# Mutating an antibody Fv against a Butyricimonas XRE family regulator

The target is an XRE family transcriptional regulator from Butyricimonas, and the sequence used may be just one domain of it. The site is a largely helical patch with adjoining loops, mixing acidic, basic and hydrophobic side chains.

Target sequence: MKTKVQLYTSEKAKQYRLDADMSLRYLGDCLNVSHTFIHDVEDPEKDQAYNLNHINELAKIFKCTLWDFIPEKPL

The binder is an antibody Fv, with heavy (HC) and light (LC) variable domains.

Starting design: VH: EVQLEESGGGLVTPGGSLRLSCAASGYTFSLYNMSWVRQTPEKRLEWVAFILLSPDSESYPDTVKGRFTISRDDAKNTLYLQMSSLQSEDTAMYYCTRKEKGVLEYWGRGTTLTVSS VL: QAVVTQESALTTSPGETVTLTCRSSTGAVNTDYLENWVQEKPDHLFTGLIGAEGTRLAGVPVRFSGSLIGGKAALTITGAQTEDEAIYFCALSLNGPKVFGGGTKLTVL

Modelled complex:
Amino acid sequence: MKTKVQLYTSEKAKQYRLDADMSLRYLGDCLNVSHTFIHDVEDPEKDQAYNLNHINELAKIFKCTLWDFIPEKPL
Amino acid sequence: EVQLEESGGGLVTPGGSLRLSCAASGYTFSLYNMSWVRQTPEKRLEWVAFILLSPDSESYPDTVKGRFTISRDDAKNTLYLQMSSLQSEDTAMYYCTRKEKGVLEYWGRGTTLTVSS
Amino acid sequence: QAVVTQESALTTSPGETVTLTCRSSTGAVNTDYLENWVQEKPDHLFTGLIGAEGTRLAGVPVRFSGSLIGGKAALTITGAQTEDEAIYFCALSLNGPKVFGGGTKLTVL
Repeated sequence: MKTKVQLYTSEKAKQYRLDADMSLRYLGDCLNVSHTFIHDVEDPEKDQAYNLNHINELAKIFKCTLWDFIPEKPL
Repeated sequence: EVQLEESGGGLVTPGGSLRLSCAASGYTFSLYNMSWVRQTPEKRLEWVAFILLSPDSESYPDTVKGRFTISRDDAKNTLYLQMSSLQSEDTAMYYCTRKEKGVLEYWGRGTTLTVSS
Repeated sequence: QAVVTQESALTTSPGETVTLTCRSSTGAVNTDYLENWVQEKPDHLFTGLIGAEGTRLAGVPVRFSGSLIGGKAALTITGAQTEDEAIYFCALSLNGPKVFGGGTKLTVL
């Protein structure tokens, strides 16, 4: 089970991925991880979560700020 | 209530230019990705541009790349489509759309562009 | 150039389950594709319903669901209602331009 913060990050990243018309495989390739990892990170029932290095790379890929993936206040 | 209103359509001759506008209301415009889709006289839908919130995020199909430019002015809650080198194949009803989780959720009522000699 | 093909018309009855399909000329529609389903009602009233990976937006009735079946994208309406009579367009993206199908006219009698 993901924590609330991990779910927030996963949901924001999924929104960016879908709005950019990126498949799980395409994003996995961009992050140099498997598409299965992306699938599991996006599954709220799984334990997999993005780490800080992933978040940094997501911000580069989507040309946004790391703050887009991190809630302003603790959850 | 989310509302999208396109304007700026009209009649132009081949090779001409025109700018479409889409006025948005009922939501925080600056937080959403936007797109332009057109419907041809044959009733076929064609994607023509999208713009994401990040810089340099504009994307186009090859059929319009280099001729069309999507842009947004968040202070005015307005999406634009600048079109140049217009051809008869660009004749269509043009819709602006708001994206949500990859879905073209809300559409305007459209504005008609006719390119005719 | 990709061609996206849909049934031109389907007829169903209230309470029935109906499935609309969407095929690509570029190959079997798998998870490398992102699908989108759009409803058109008279007069030119377009609304997005369903996205890739089972995405359903708030306000879309639960009777609408999206899936990948047999190498095609599918929109299933479980328990069709008369207000579901409309034209349904699918769009497919494979790491590039989004391509729309020709639309399926659904009649509910």

Numbering is sequential along each chain, and residues without an HC or LC label belong to the target. All structures and binding effects here are computed, not measured.

At the start, HC N33, HC K99 and the backbone of HC K101 and HC G102 hydrogen-bond to D19, while HC L52 rests against D19 and A20. HC K99 and LC K98 form salt bridges with D21. Further out, LC D32 pairs with R25, LC E53 pairs with R17, and HC S54 reaches F62 and K63. This design is the first running best.

## LC S to L at position 93

Applied to the running best, S to L at LC position 93, in CDR-L3, is predicted to be binding-neutral. The serine sits against D21, whereas the leucine only grazes D21 and S23. Elsewhere, HC F50 meets A20, LC D32 meets S23 and LC E53 pairs with K14, but LC N95 leaves Y26. These shifts may cancel out, and the running best stays.

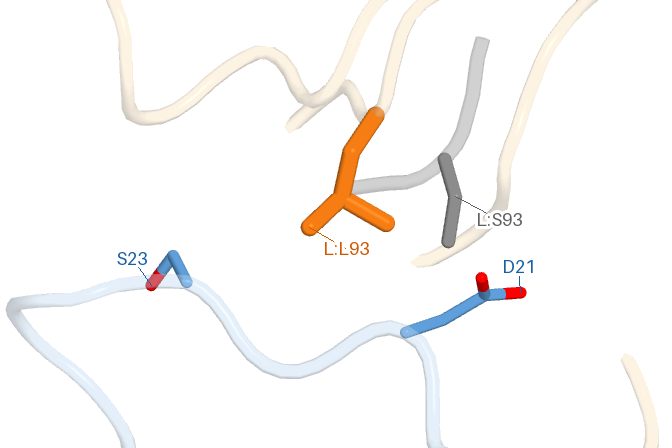
LC S to L at position 93 near D21 and S23, with the old side chain in gray, the new one in orange and target residues in blue. Each close-up shows one of several predicted models, with close polar atoms joined by dashes; the text goes by what most predictions agree on, which may be fewer bonds.

## HC K to R at position 101

A change is made to CDR-H3: K to R at HC position 101. The predicted outcome for binding is no real change. Both residues hydrogen-bond to D19 through the backbone. Arginine adds a salt bridge to E11 but also brings its positive charge near K14, which plausibly offsets the gain. The mutation is not kept.

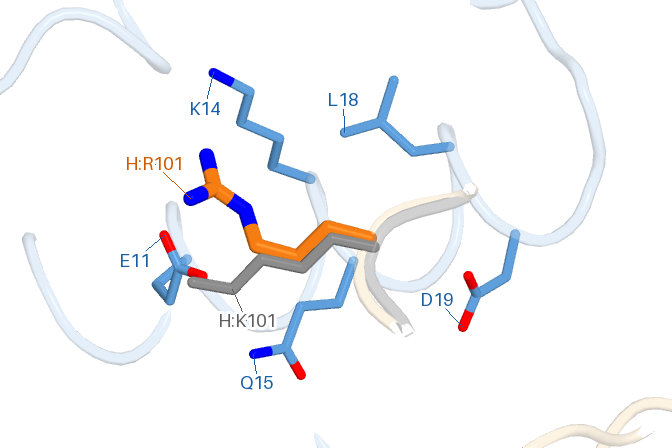
HC K to R at position 101, with E11, K14, Q15, L18 and D19.

## LC D to T at position 32

With D to T at LC position 32 in place, in CDR-L1, predicted binding falls. The aspartate forms a salt bridge with R25, which neutral threonine cannot replace. The candidate has no reliable modelled pose, so blaming the lost charge pair is an inference. The aspartate stays.

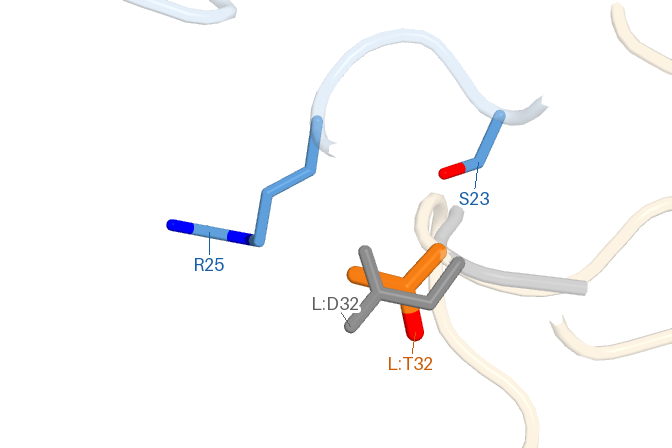
LC D to T at position 32, with S23 and R25.

## HC K to R at 101 and G to T at 102, LC L to S at 34

Our model estimates that K to R at HC position 101, G to T at HC position 102 and L to S at LC position 34 together diminish binding. No dependable pose emerges, and the candidate is dropped.

The arginine is neutral alone, so suspicion falls on the other mutations or the combination. A branched threonine could distort the CDR-H3 backbone where the glycine bonds to D19. In CDR-L1, serine would give up much of the leucine's packing against D21 and M22.

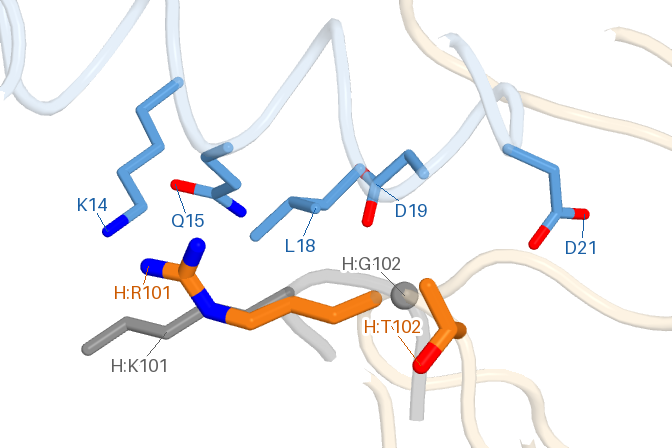
HC K to R at position 101 and G to T at position 102, with K14, Q15, L18, D19 and D21.

## HC K to V at 99, LC E to T at 53 and S to L at 93

Following K to V at HC position 99, E to T at LC position 53 and S to L at LC position 93, predicted affinity decreases sharply from the running best. The binder cannot be placed with confidence, and the set is discarded.

Valine in CDR-H3 can reproduce neither the lysine's hydrogen bond to the D19 backbone nor its salt bridge with D21. Threonine in CDR-L2 would relieve the glutamate's repulsion with E42 but forfeit its pairing with R17. Since the leucine is harmless alone, the lost charges are likely culprits, though their effects cannot be separated.

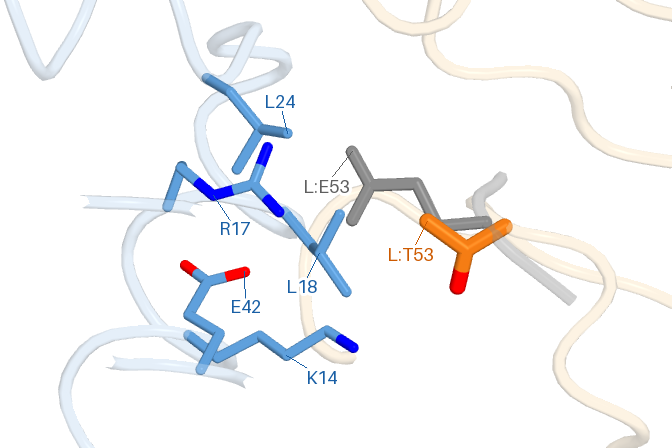
LC E to T at position 53, laid onto the earlier design's pose, with K14, R17, L18, L24 and E42.

## LC S to R at position 93

Applied to the running best, S to R at LC position 93 is predicted to strongly disfavor binding. An arginine beside D21 looks attractive on paper, but this candidate has no trustworthy pose. HC K99 and LC K98 already pair with that aspartate, so another long cation may crowd and repel them. That would fit the tolerance for uncharged leucine here. The running best is unchanged.

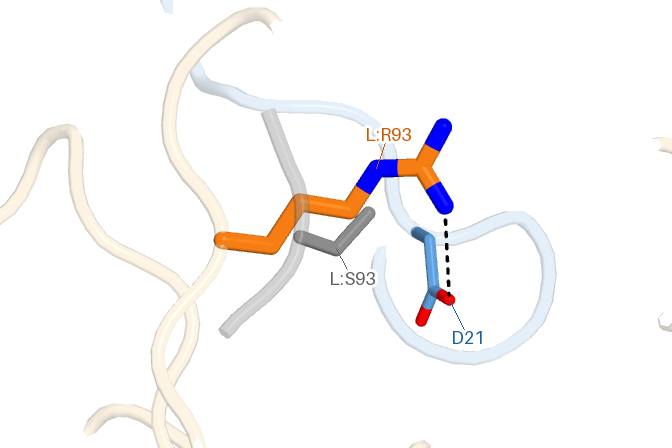
LC S to R at position 93, with D21.

## HC K to R at 101, LC S to L at 93 and K to R at 98

The binder receives K to R at HC position 101, S to L at LC position 93 and K to R at LC position 98. The predicted outcome is an improvement, and this candidate becomes the running best.

HC R101 pairs with E11 and lies against Q15, LC L93 nestles against D21, and LC R98 in CDR-L3 preserves the salt bridge to D21. LC D32 also gains S23 and LC E53 gains K14, while LC N95 loses Y26. Arginine's broad guanidinium group may suit D21 better than lysine does. However, LC R98 is never tested alone, so the credit belongs to the combination.

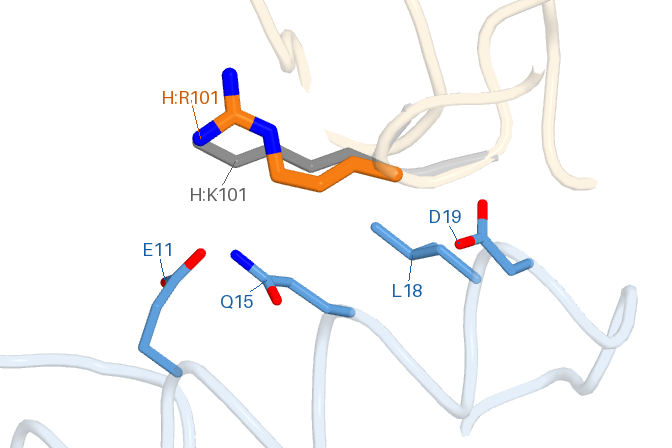
HC K to R at position 101, with E11, Q15, L18 and D19.

## HC R to Q at position 101

With R to Q at HC position 101 in place, predicted binding stays level. Glutamine loses the E11 salt bridge but keeps the Q15 contact and the backbone bond to D19. Positive charge here therefore seems to be worth little overall. The running best retains arginine.

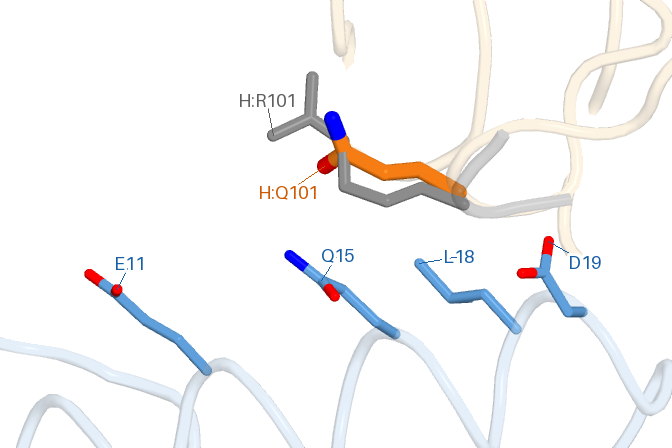
HC R to Q at position 101, with E11, Q15, L18 and D19.

## LC R to E at position 98

Our model estimates that R to E at LC position 98 greatly diminishes binding. The mutation replaces the salt-bridge partner of D21 with another carboxylate. There is no convincing pose to inspect, but turning attraction into repulsion is the natural explanation. Arginine stays.

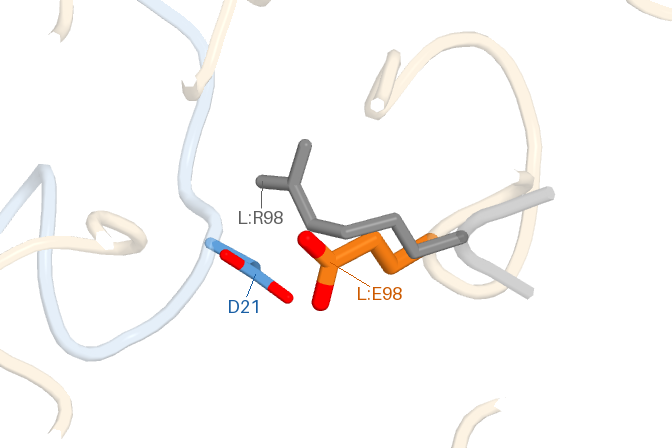
LC R to E at position 98, laid onto the earlier design's pose, with D21.

## HC F to W at 50 and R to T at 101, LC L to G at 34

After F to W at HC position 50, R to T at HC position 101 and L to G at LC position 34, computed affinity drops far below the running best. The pose is uncertain, and none of these mutations carries forward.

In CDR-H2, tryptophan may be too bulky where phenylalanine touches D21. Threonine probably lacks the arginine's reach toward E11 and Q15, and glycine removes the side chain covering D21, M22 and S23. Any of these could contribute.

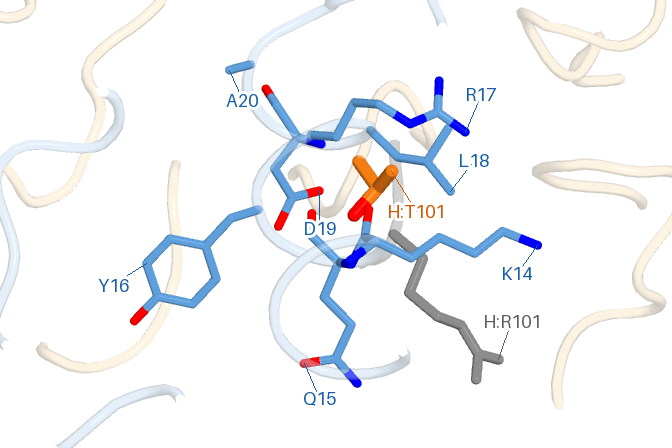
HC R to T at position 101, laid onto the earlier design's pose, with the target stretch from K14 to A20.

## HC R to Y at position 101

Applied to the running best, R to Y at HC position 101 favors binding in the prediction, and the tyrosine is kept. It trades the E11 salt bridge for a hydrogen bond, lies across E11, Q15 and L18, and retains the backbone bond to D19. Lysine, arginine and glutamine are all flexible. A rigid ring with a polar tip probably covers this helix face better, without putting positive charge near K14.

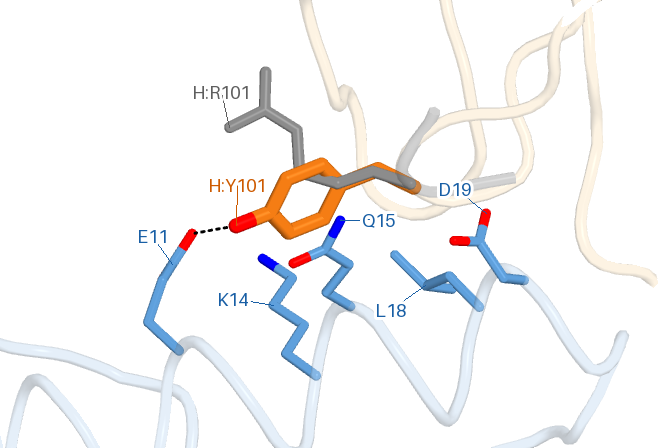
HC R to Y at position 101, with E11, K14, Q15, L18 and D19.

## HC E to N at position 100

CDR-H3 receives E to N at HC position 100. The modelled outcome for binding is an improvement, making this the running best.

The glutamate only brushes Q15 and D19, while asparagine hydrogen-bonds to Q15. Removing a negative charge near D19 may help too. HC Y101 shifts its packing from E11 to K14 but still hydrogen-bonds to E11. The gain comes despite HC F50 leaving D21 and HC D56 losing a backbone bond to K63.

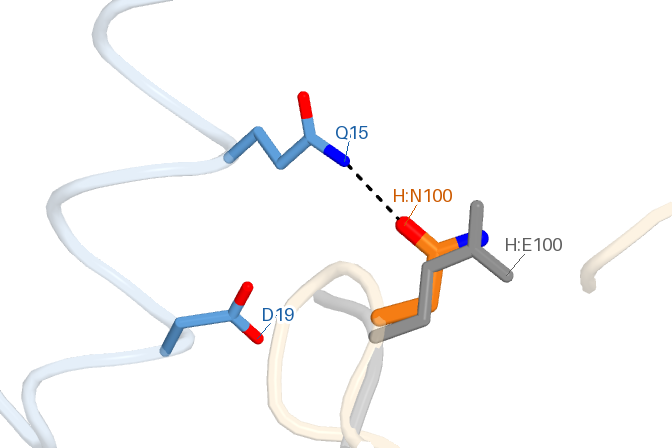
HC E to N at position 100, with Q15 and D19.

## HC Y to R at 101 and G to S at 102, LC N to D at 95

With Y to R at HC position 101, G to S at HC position 102 and N to D at LC position 95 in place, predicted binding falls steeply, and the candidate is dropped.

Arginine keeps Q15, L18 and the D19 backbone bond but loses the tyrosine's contacts with E11 and K14. The serine's backbone bonds to L18 instead of D19. HC N100 lets go of Q15, and HC N33 and HC K99 no longer press against D19. Gains at D21, L24 and K63 do not compensate. Position 95 in CDR-L3 has no lasting target contact with either residue, so a disturbed CDR-H3 is the likelier cause.

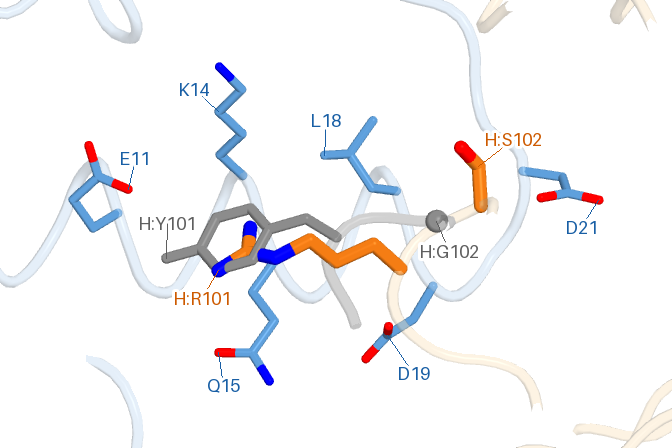
HC Y to R at position 101 and G to S at position 102, with E11, K14, Q15, L18, D19 and D21.

## HC L to R at 52, K to R at 99 and Y to V at 101

Our model estimates that L to R at HC position 52, K to R at HC position 99 and Y to V at HC position 101 together diminish binding severely. The running best stands.

HC R52 in CDR-H2 touches A20 but no longer D19. HC R99 keeps the lysine's polar bonds yet loses its close fit against D19. Valine retains only the backbone bond to D19, and HC N100 loses Q15. Although LC E53 picks up K14, thinner coverage of the helix probably dominates. No single mutation can be blamed.

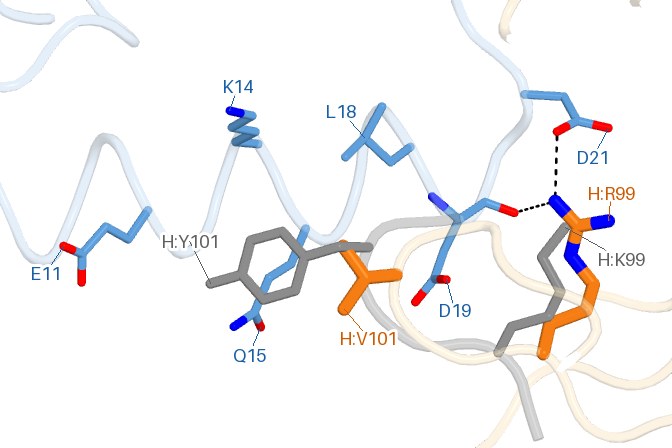
HC Y to V at position 101 and K to R at position 99, with E11, K14, Q15, L18, D19 and D21.

## HC L to M at position 104

Following L to M at HC position 104, predicted affinity is maintained relative to the running best. Neither side chain at this CDR-H3 position engages the target consistently. HC F50 regains D21 while HC K99 loses its salt bridge there, and the contacts do not explain why this evens out. Leucine stays.

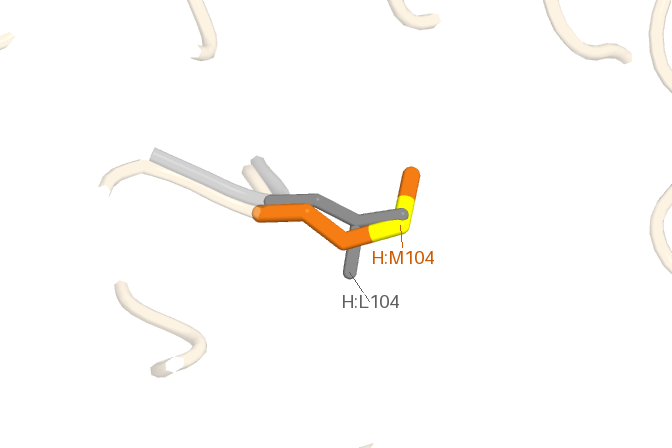
HC L to M at position 104, with no target residue close enough to be drawn.

## HC S to D at position 54

Applied to the running best, S to D at HC position 54, in CDR-H2, is expected to disfavor binding. Aspartate still touches K63 but forms no salt bridge with it, and the serine's hydrogen bond to the F62 backbone disappears. That bond probably needs the hydroxyl as a donor, a role a carboxylate cannot fill. HC F50 regaining D21 is not enough, and serine stays.

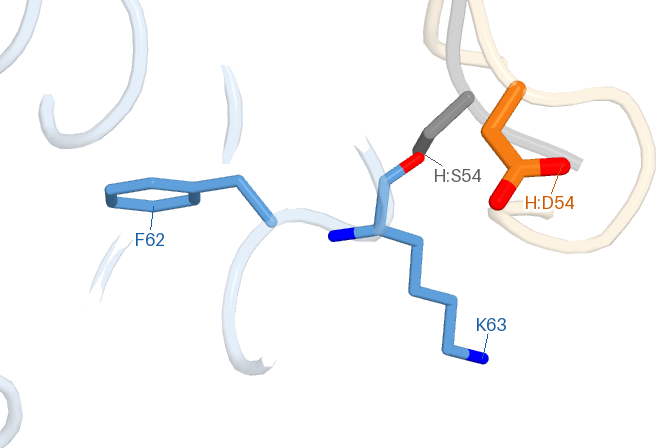
HC S to D at position 54, with F62 and K63.

## HC S to A at 54 and Y to K at 101, LC A to S at 52

The binder receives S to A at HC position 54, Y to K at HC position 101 and A to S at LC position 52. The predicted outcome is a large decline, so the set is not kept.

Alanine keeps the K63 contact but loses the F62 hydrogen bond. Lysine holds only the backbone bond to D19, and HC N100 again loses Q15. In CDR-L2, the serine merely skims L18, as the alanine does. The HC losses agree with earlier single mutations, though their shares here are unknown.

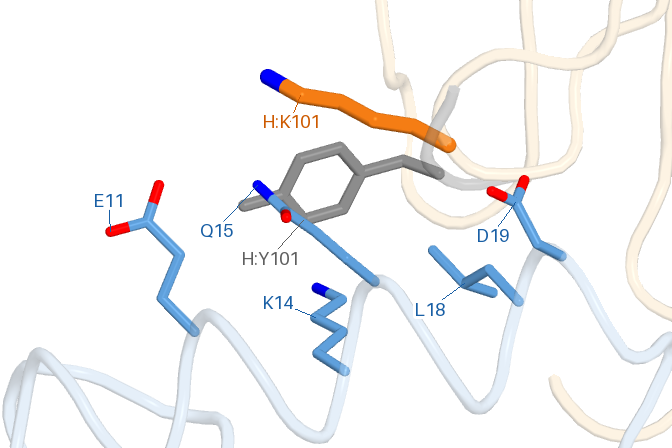
HC Y to K at position 101, with E11, K14, Q15, L18 and D19.

## The resulting design and the target's preferences

The overall best carries E to N at HC position 100, K to Y at HC position 101, S to L at LC position 93 and K to R at LC position 98. It is predicted to bind far better than the start, with a confidently modelled interface.

Final design: VH: EVQLEESGGGLVTPGGSLRLSCAASGYTFSLYNMSWVRQTPEKRLEWVAFILLSPDSESYPDTVKGRFTISRDDAKNTLYLQMSSLQSEDTAMYYCTRKNYGVLEYWGRGTTLTVSS VL: QAVVTQESALTTSPGETVTLTCRSSTGAVNTDYLENWVQEKPDHLFTGLIGAEGTRLAGVPVRFSGSLIGGKAALTITGAQTEDEAIYFCALLLNGPRVFGGGTKLTVL

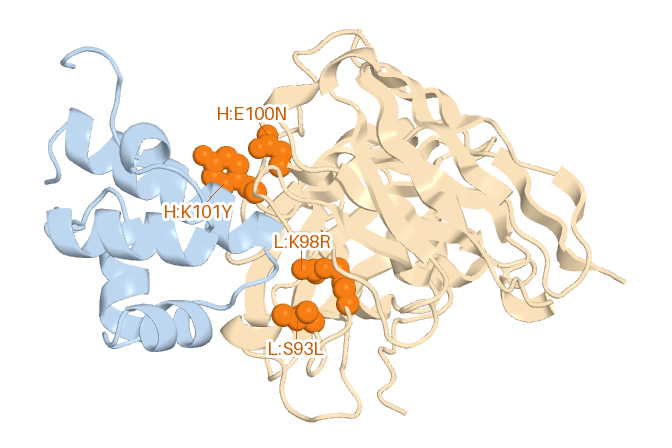
The final complex, with the target in pale blue, the binder in pale orange and side chains that differ from the start as orange spheres.

The predictions favor a binder centered on D19 and D21. D19 is held by HC N33, HC L52, HC K99 and the CDR-H3 backbone, while D21 takes positive partners at HC 99 and LC 98. Along the helix, the preferred residues are tyrosine at HC 101, spanning E11 to L18, and a neutral amide at HC 100 for Q15. At the edges, the models favor an acid at LC 32 for R25 and a small hydrogen-bond donor at HC 54 for the F62 backbone. Keeping HC G102, LC L34 and LC E53 also looks prudent, although they are only changed alongside other positions.

The predictions argue against an acid at LC 98 or HC 54, against giving up the ring at HC 101, and against arginine at LC 93, where uncharged serine or leucine fits. An opposite charge nearby is not enough reason for a mutation on this target, because the new side chain also has to suit its neighbors and preserve the existing hydrogen bonds.